# Antibody Fv variants against the THUMP domain of a probable tRNA sulfurtransferase

The target is the THUMP domain of a probable tRNA sulfurtransferase from Lactobacillus delbrueckii subsp. bulgaricus: EPVNDRLKVVFGIQTYSPVIKTEKSLEAIEKTALELMQATYKAGMTFKVNTRRSDHKFIYDTNQLNQMVADYLYNHMEGLQAEMKHPDMVLLLEIRQDGAYISNQL

The starting Fv, with VH and VL each numbered sequentially: VH: QVQLVQSGAEVKKPGASVKVSCKASGYNVTDHNIHWVRQAPGQGLEWMGYIYPGDGVTKYAQNFQDRVTMTRDTSISTAYMELSRLRSDDTAVYYCARQDIFFGGAQTLSYWGQGTTVTVSS VL: DIVMSQSPSSLSASVGDRVTITCKSSQSLSNSGGNNKALAWYQQKPGKSPKLLIYWASNRASGVPDRFSGSGSGTDFTLTISSLQPEDFATYYCQQILSDRTFGQGTKLEIK

Co-folded model of the target and the binder:
Amino acid sequence: EPVNDRLKVVFGIQTYSPVIKTEKSLEAIEKTALELMQATYKAGMTFKVNTRRSDHKFIYDTNQLNQMVADYLYNHMEGLQAEMKHPDMVLLLEIRQDGAYISNQL
Amino acid sequence: QVQLVQSGAEVKKPGASVKVSCKASGYNVTDHNIHWVRQAPGQGLEWMGYIYPGDGVTKYAQNFQDRVTMTRDTSISTAYMELSRLRSDDTAVYYCARQDIFFGGAQTLSYWGQGTTVTVSS
Amino acid sequence: DIVMSQSPSSLSASVGDRVTITCKSSQSLSNSGGNNKALAWYQQKPGKSPKLLIYWASNRASGVPDRFSGSGSGTDFTLTISSLQPEDFATYYCQQILSDRTFGQGTKLEIK
């Protein structure tokens, strides 16, 4: 049940994409990340996955989730290149008590 | 240790279909795309597409889109490529290859099957 | 689709020679914001499966001798073998890895 309710909060910033809330499962996070990346990413851009956790005992730590989501994307998208210092796009995963919040920024 | 072992040679008539298998060992087949690449006699390599065995999602090269089907059976660690409505110019060696992700995300083909010769003749 | 063109189609050379093979793409393979170029090189010996040599245009795969080097950017790329060995006589293919994974038509390197 993805709901986009944050796009209009950020006036004057053109780099924001919708924030999508999804269930806190690896499957739901991966599929939502892929959908968002497919809508916004152009082949030849650079990206990184950045996870923030607001401290519940989510089964995966930050490094695990970054790697698993990146791997999923590599197997479903073409032309991806990771760049940790100055990526064209940051895929942000915010793991909160009530859900996973997924967005990307140019 | 990673191995891709393909099914044996096939001889087919025009209009038939062929299904080539690619059995993976030494790793979890659901973790890597499997690509299919063919090579006609005396010719170069031609990319046909890939499948992600973890969920069955595929991408096909445009000129094969209407004739190729890629599937998998993860219970036996095997990927399949089926090419229908065969023509004589489909005579080729068909390879499967595992996609690996190298530094920075490079999506390259590091492990190859031994190839399967498919001959299409009257 | 990105068309990949290799030259020469075939080449005769002797052990110890320096050999250069070129590959051109119909559109740029350079990634925006990154240094890597979406091109790989493969070696194929008769009757054998291809073997990965180079990824990101210039990075040698594990176990590839340092006499093999790749360079280039944009649409123009080269594979260089600095001193040919007997085991290097093979066919070489470039492949773009930006989308659709298309290969060049190959360059056959034969013993003179």

Every structure and binding effect here, however plausible, is a prediction and has not been measured.

## Step 1: VL glycine 34 to asparagine

VL Gly34, in CDR-L1, has no steady contact with the target. What happens when it becomes asparagine?

Result: Predicted affinity falls sharply, and the start remains the working design. The asparagine finds no lasting partner, VL Ser32 loses its backbone hydrogen bond with target Gly44, and VL Asn36 leaves target Gln81. The mutation may unsettle the loop in this particular design.

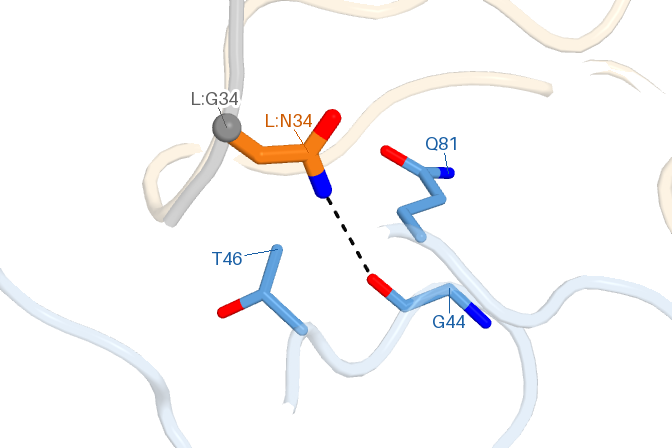
VL glycine 34 to asparagine, with the old residue in gray, the new in orange, and target Gly44, Thr46 and Gln81 in blue. The close-ups each come from a single predicted structure, whose polar contacts are dashed; the text follows the consensus of the predictions, so the two can differ.

## Step 2: VH lysine 59 to arginine and VL aspartate 100 to serine

VH Lys59, in CDR-H2, forms a salt bridge with target Glu78. VL Asp100, in CDR-L3, hydrogen-bonds to that glutamate through its backbone, bringing two negative charges close. How do arginine and serine, respectively, compare?

Result: The pair is a better predicted binder and becomes the working design. Both links to Glu78 persist, although VH Gln99 and VH Gln107 lose hydrogen bonds to the backbone of target Tyr74 and Gly79. Relief of charge repulsion is a plausible reason, but this step alone cannot separate the mutations.

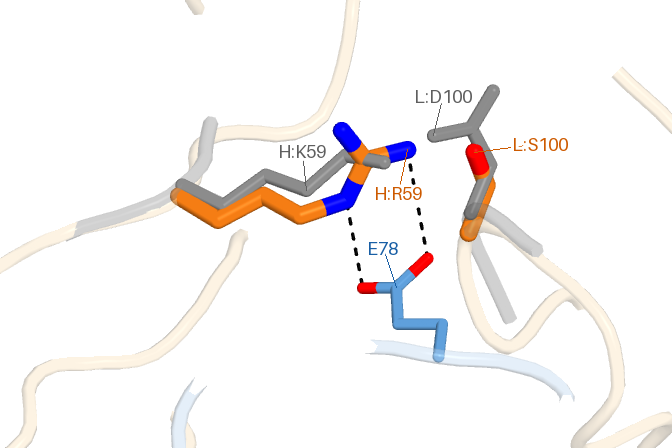
VH lysine 59 to arginine and VL aspartate 100 to serine, around target Glu78.

## Step 3: VH arginine 59 to lysine

VH Arg59 rests against target Glu78 and pairs with its charge. What if lysine returns while VL Ser100 stays?

Result: Predicted affinity is about the same, so arginine stays. Lysine keeps both contacts, and VH Gln99 moves its hydrogen bond from target Asn75 to the Tyr74 backbone. Either positive residue serves, which points to VL Ser100 as the source of the previous gain.

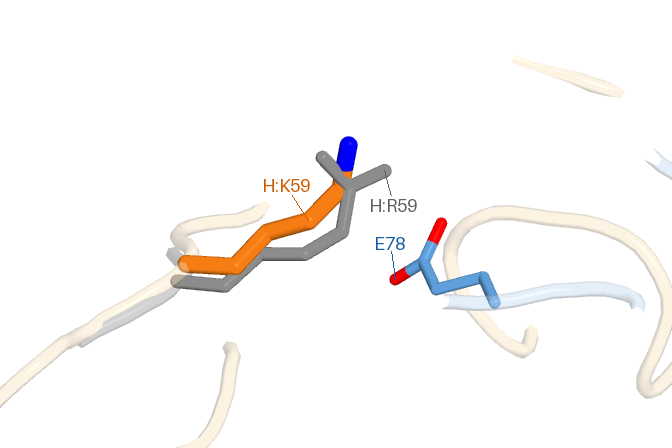
VH arginine 59 to lysine, beside target Glu78.

## Step 4: VH asparagine 33 to arginine and VL asparagine 31 to leucine

VH Asn33, in CDR-H1, lies against target Asn75 and hydrogen-bonds to its backbone. VL Asn31, in CDR-L1, touches target Thr46 and hydrogen-bonds to Gly44 and Gln81. What follows from arginine at the first position and leucine at the second?

Result: The calculation strongly disfavors the pair, and it is dropped. Arginine reaches target Glu78 and the backbone of Asn75 and Met77, while leucine touches Gly44 and Gln81 without hydrogen bonds. VH Gln99, VL Trp56 and VL Ser100 lose contacts. The new salt bridge apparently cannot offset the disruption, for which either mutation could be responsible.

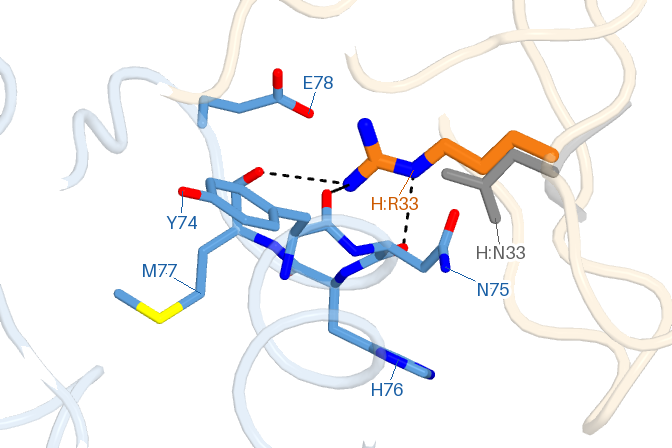
VH asparagine 33 to arginine, with target residues Tyr74 through Glu78.

## Step 5: VL glycine 34 to asparagine

In the current working design, VL Gly34 only grazes target Thr46, Gln81 and Glu83. How does asparagine fare in this setting?

Result: The mutation is predicted to be tolerated, with no clear gain, and glycine stays. Asparagine brushes the same residues plus target Ala82, and its neighbors keep their contacts. The penalty in step 1 therefore seems to depend on the surrounding design.

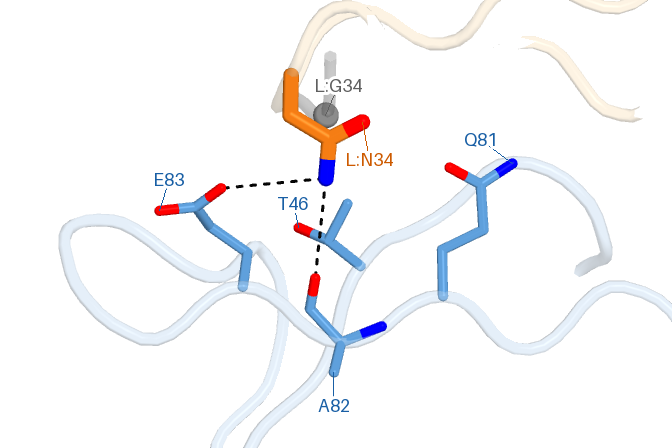
VL glycine 34 to asparagine, near target Thr46, Gln81, Ala82 and Glu83.

## Step 6: VH tyrosine 52 to tryptophan

VH Tyr52, in CDR-H2, sits against Tyr72, Asn75 and His76 on a target helix. What does a larger aromatic ring do here?

Result: Tryptophan comes out far behind in the prediction and is not kept. It still meets Asn75 and His76 but loses Tyr72, suggesting that the double ring fits this helical surface less well.

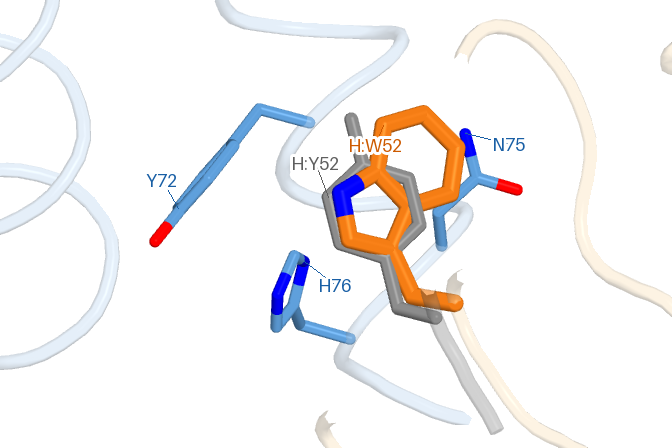
VH tyrosine 52 to tryptophan, with target Tyr72, Asn75 and His76.

## Step 7: VL asparagine 31 to glutamine

VL Asn31 touches target Thr46 and hydrogen-bonds to Gln81 and the Gly44 backbone. Does lengthening its side chain by one carbon matter?

Result: Predicted binding hardly changes, and asparagine stays. Glutamine leaves Thr46, keeps the Gln81 bond and trades the Gly44 bond for one to the target's Gly79 backbone. These target loops seem to offer an amide alternative partners.

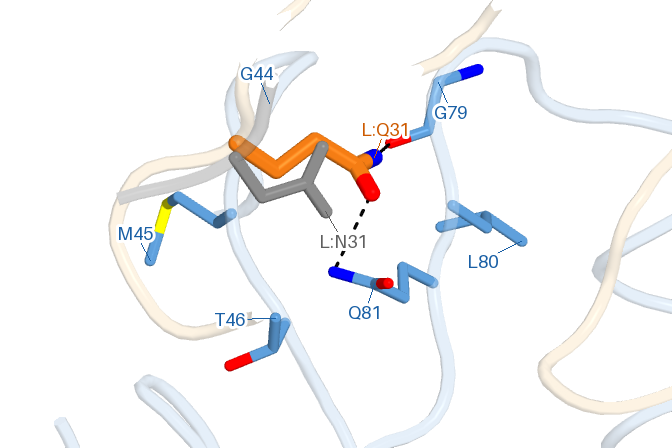
VL asparagine 31 to glutamine, among target Gly44, Thr46, Gly79 and Gln81.

## Step 8: VH asparagine 33 to histidine

VH Asn33 contacts target Asn75 and hydrogen-bonds to its backbone. Can histidine, also polar, take that role?

Result: The variant is a far poorer predicted binder and is set aside. It cannot be placed reliably on the target, so contacts offer no explanation. The ring may be too bulky for this position.

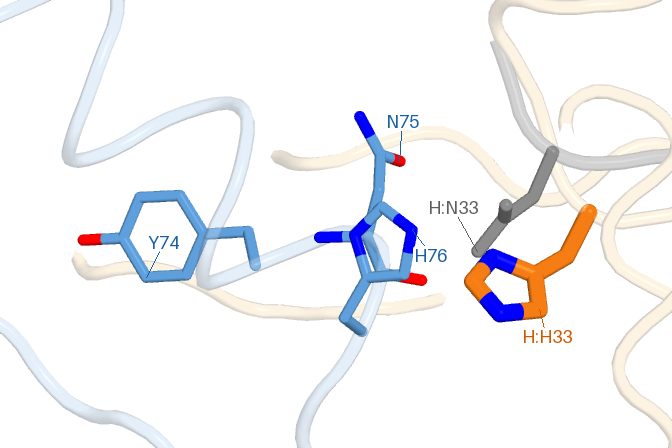
VH asparagine 33 to histidine, with target Tyr74, Asn75 and His76.

## Step 9: VH glutamine 107 to aspartate

VH Gln107, in CDR-H3, leans on target Tyr74 and hydrogen-bonds to the Met77 backbone. How does a shorter, acidic side chain compare?

Result: Predicted affinity falls steeply, and glutamine stays. Aspartate holds no stable contact, VH Gln99 loses its bond to target Asn75, and VL Asn31 loses its packing against target Gly44. Aspartate probably lacks the reach, and it cannot donate a hydrogen bond to a backbone carbonyl.

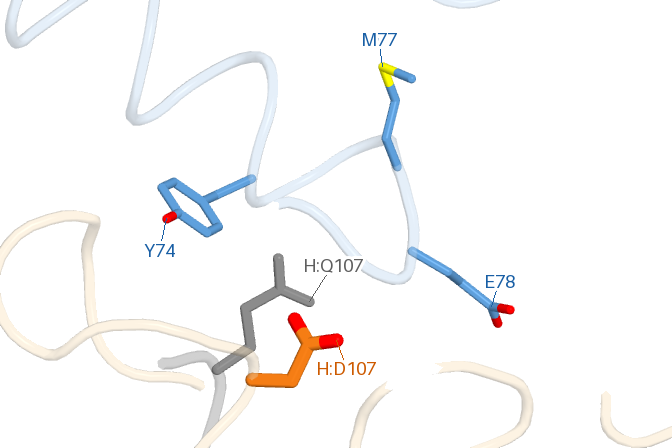
VH glutamine 107 to aspartate, near target Tyr74, Met77 and Glu78.

## Step 10: VL arginine 101 to tyrosine

VL Arg101, in CDR-L3, makes only glancing contact with target Glu78. What comes of exchanging its positive charge for an aromatic ring?

Result: The calculation favors tyrosine, which joins the working design. The ring packs against Glu78, and VH Gln107 regains its bond to the target's Gly79 backbone. A well-seated neutral residue seems to be worth more here than an opposite charge that forms no salt bridge.

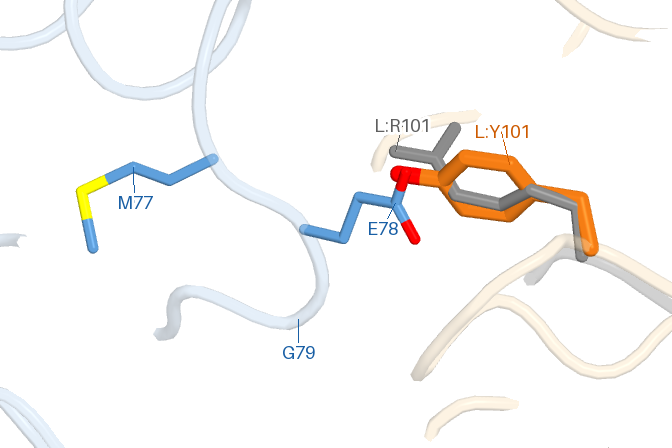
VL arginine 101 to tyrosine, beside target Met77, Glu78 and Gly79.

## Step 11: VL serine 99 to threonine

VL Ser99, also in CDR-L3, scarcely reaches target Glu78. What difference does threonine's extra methyl group make?

Result: The two come out about level in the prediction, and serine stays. Threonine hydrogen-bonds to Glu78, but another bond to this well-surrounded glutamate may only repay the cost of displacing water.

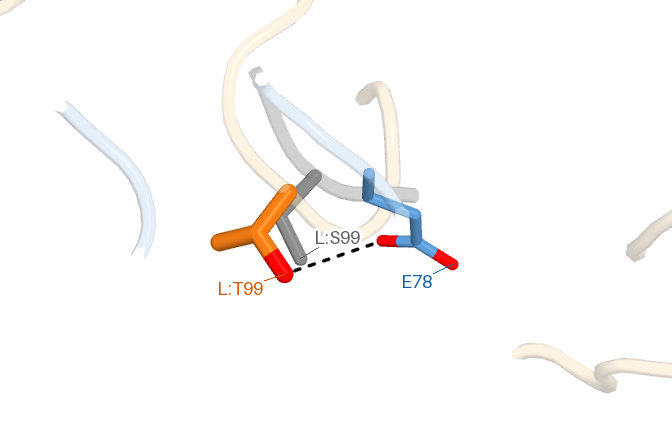
VL serine 99 to threonine, next to target Glu78.

## Step 12: VH tyrosine 50 to histidine and VL serine 32 to tryptophan

VH Tyr50, in CDR-H2, touches and hydrogen-bonds to target Glu78. VL Ser32, in CDR-L1, bonds to target Asp88 and, backbone to backbone, to Gly44. What happens with histidine and tryptophan in their respective places?

Result: The pair is predicted to be severely damaging and is discarded. No trustworthy bound arrangement emerges. Both mutations remove a hydroxyl that faces a target carboxylate, which may matter, but neither can be singled out.

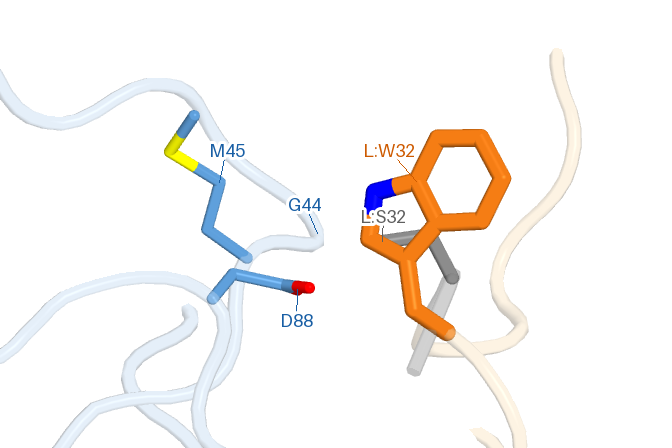
VL serine 32 to tryptophan, with target Gly44, Met45 and Asp88.

## Step 13: VH tyrosine 52 to histidine and VH arginine 59 to lysine

VH Tyr52 now lies against target Asn75 and His76, while VH Arg59 pairs with target Glu78. How does the design respond to histidine at 52 together with lysine at 59?

Result: It becomes a much poorer predicted binder, and neither mutation is kept. Both residues retain their partners, so the contacts do not explain the fall. Since lysine is tolerated in step 3, the smaller, more polar histidine is the likelier cause, though it is not tested alone.

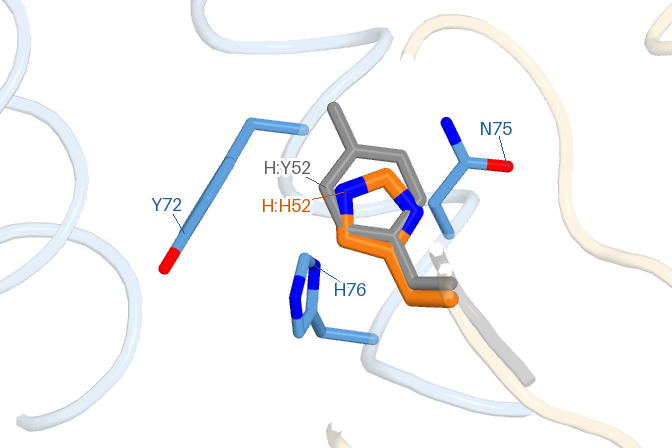
VH tyrosine 52 to histidine, with target Tyr72, Asn75 and His76.

## Step 14: VH arginine 59 to tyrosine

VH Arg59 provides both packing and a salt bridge at target Glu78. How does an exchange of arginine for tyrosine play out at this position?

Result: Predicted affinity falls, and arginine stays. Tyrosine turns to target His76, touching it and bonding to its backbone. VL Ser99 gains a bond to Glu78, but VH Tyr50 loses hold of that residue and VH Asn33 loses a bond to target Asn75. With lysine tolerated, positive charge is probably what this position needs.

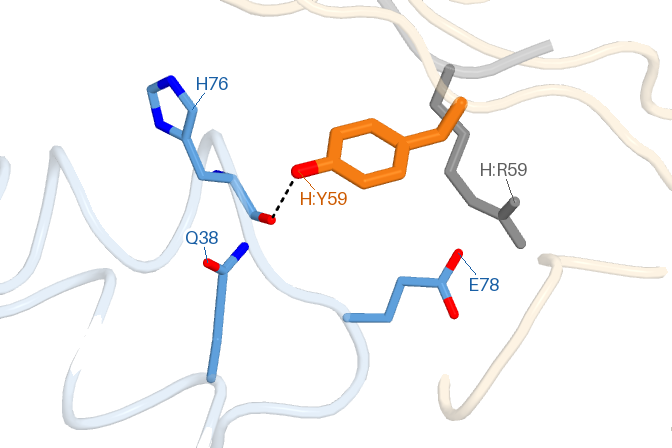
VH arginine 59 to tyrosine, near target Gln38, His76 and Glu78.

## Step 15: VH glutamine 107 to arginine

VH Gln107 now hydrogen-bonds to the target backbone at Tyr74, Met77 and Gly79. What does arginine, a longer and positively charged donor, do here?

Result: It is heavily disfavored by the calculation and left out. Arginine forms a salt bridge with target Asp71, touches Tyr74 and bonds to Asn75, but the Fv sits differently on the target. Together with step 9, this suggests that the site suits glutamine's length and neutral amide.

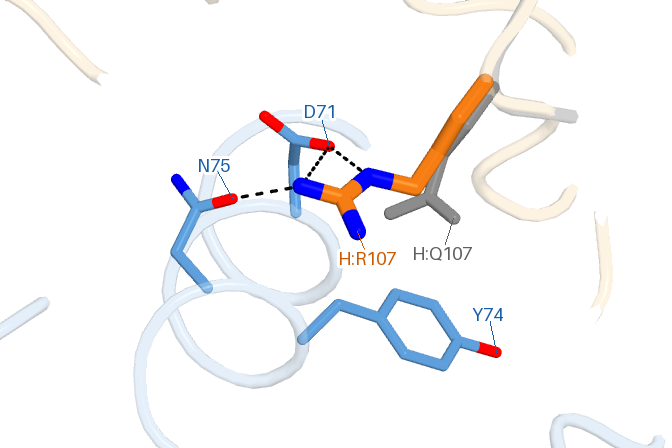
VH glutamine 107 to arginine, with the old binder laid onto the new pose, near target Asp71, Tyr74 and Asn75.

## Step 16: VH aspartate 31 to arginine

VH Asp31, in CDR-H1, hydrogen-bonds to target Asn75 through its own backbone. What is the effect of reversing its charge with arginine?

Result: Predicted affinity rises, and arginine enters the working design. It forms a salt bridge with target Glu30 and bonds to the Met68 backbone, while VH Asn33 gains a bond to Asn75. These gains appear to outweigh losses in CDR-L1, where VL Ser32 releases target Gly44 and Asp88 and VL Asn31 stops packing against target Gln81.

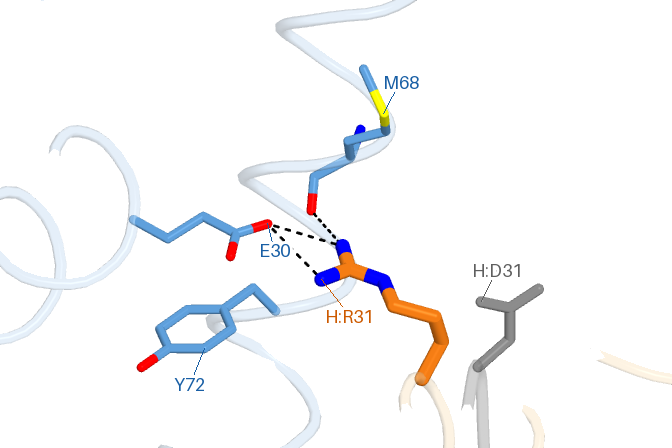
VH aspartate 31 to arginine, with target Glu30, Met68 and Tyr72.

## Step 17: VH arginine 31 to glycine

VH Arg31 links target Glu30 and the Met68 backbone. What if glycine replaces it, giving the loop more freedom and no side chain here?

Result: Glycine comes out far behind in the prediction, so arginine stays. The backbone bond to target Asn75 returns, but both arginine contacts vanish, and VH Asn33 and VH Gln99 each lose a bond to Asn75. Lost contacts and a looser loop probably both contribute.

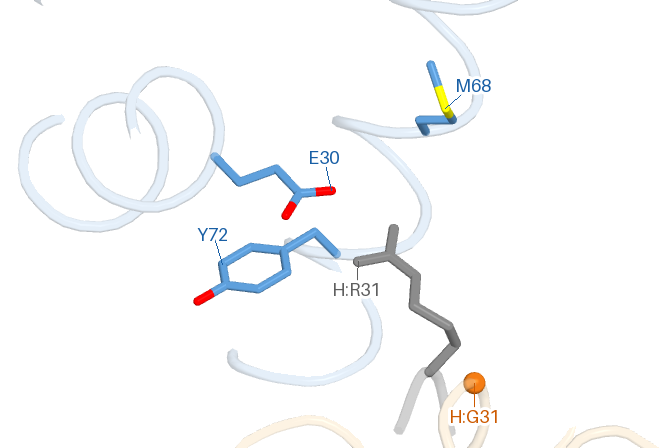
VH arginine 31 to glycine, with target Glu30, Met68 and Tyr72.

## What this target wants from a binder

The best design carries VH aspartate 31 to arginine, VH lysine 59 to arginine, VL aspartate 100 to serine and VL arginine 101 to tyrosine. It is a far better predicted binder than the start, and its interface is modelled with confidence.

Its sequence: VH: QVQLVQSGAEVKKPGASVKVSCKASGYNVTRHNIHWVRQAPGQGLEWMGYIYPGDGVTRYAQNFQDRVTMTRDTSISTAYMELSRLRSDDTAVYYCARQDIFFGGAQTLSYWGQGTTVTVSS VL: DIVMSQSPSSLSASVGDRVTITCKSSQSLSNSGGNNKALAWYQQKPGKSPKLLIYWASNRASGVPDRFSGSGSGTDFTLTISSLQPEDFATYYCQQILSSYTFGQGTKLEIK

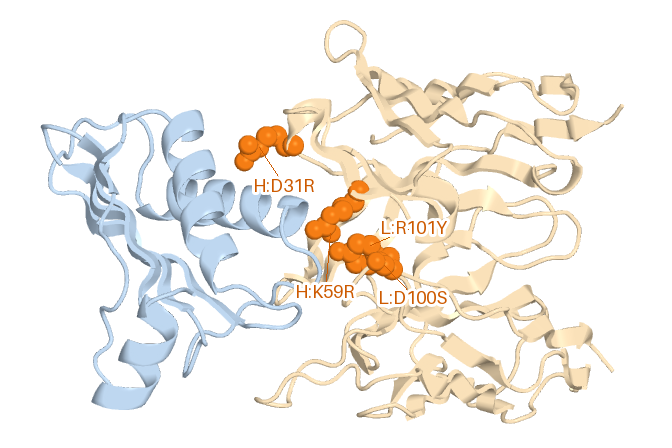
The final complex, with the target in pale blue, the binder in pale orange and the side chains that differ from the start as orange spheres.

The predictions favor a binder that grips the target helix around Tyr74 to His76 and the loop that follows. At target Glu78, they favor arginine or lysine at VH 59, tyrosine at VL 101 and uncharged serine at VL 100, with VH Tyr50 adding a hydrogen bond. Along the helix and its exit, they favor tyrosine at VH 52 for packing, asparagine at VH 33 for target Asn75, and glutamine at VH 107 for the exposed target backbone. Arginine at VH 31 extends the modelled interface to target Glu30, and either asparagine or glutamine at VL 31 serves target Gln81.

The predictions argue against an acidic side chain at VL 100, loss of the positive charge at VH 31 or VH 59, and changes of size or charge at VH 33, VH 52 and VH 107. They also show that an added hydrogen bond or salt bridge need not improve a design, especially when existing contacts give way to it.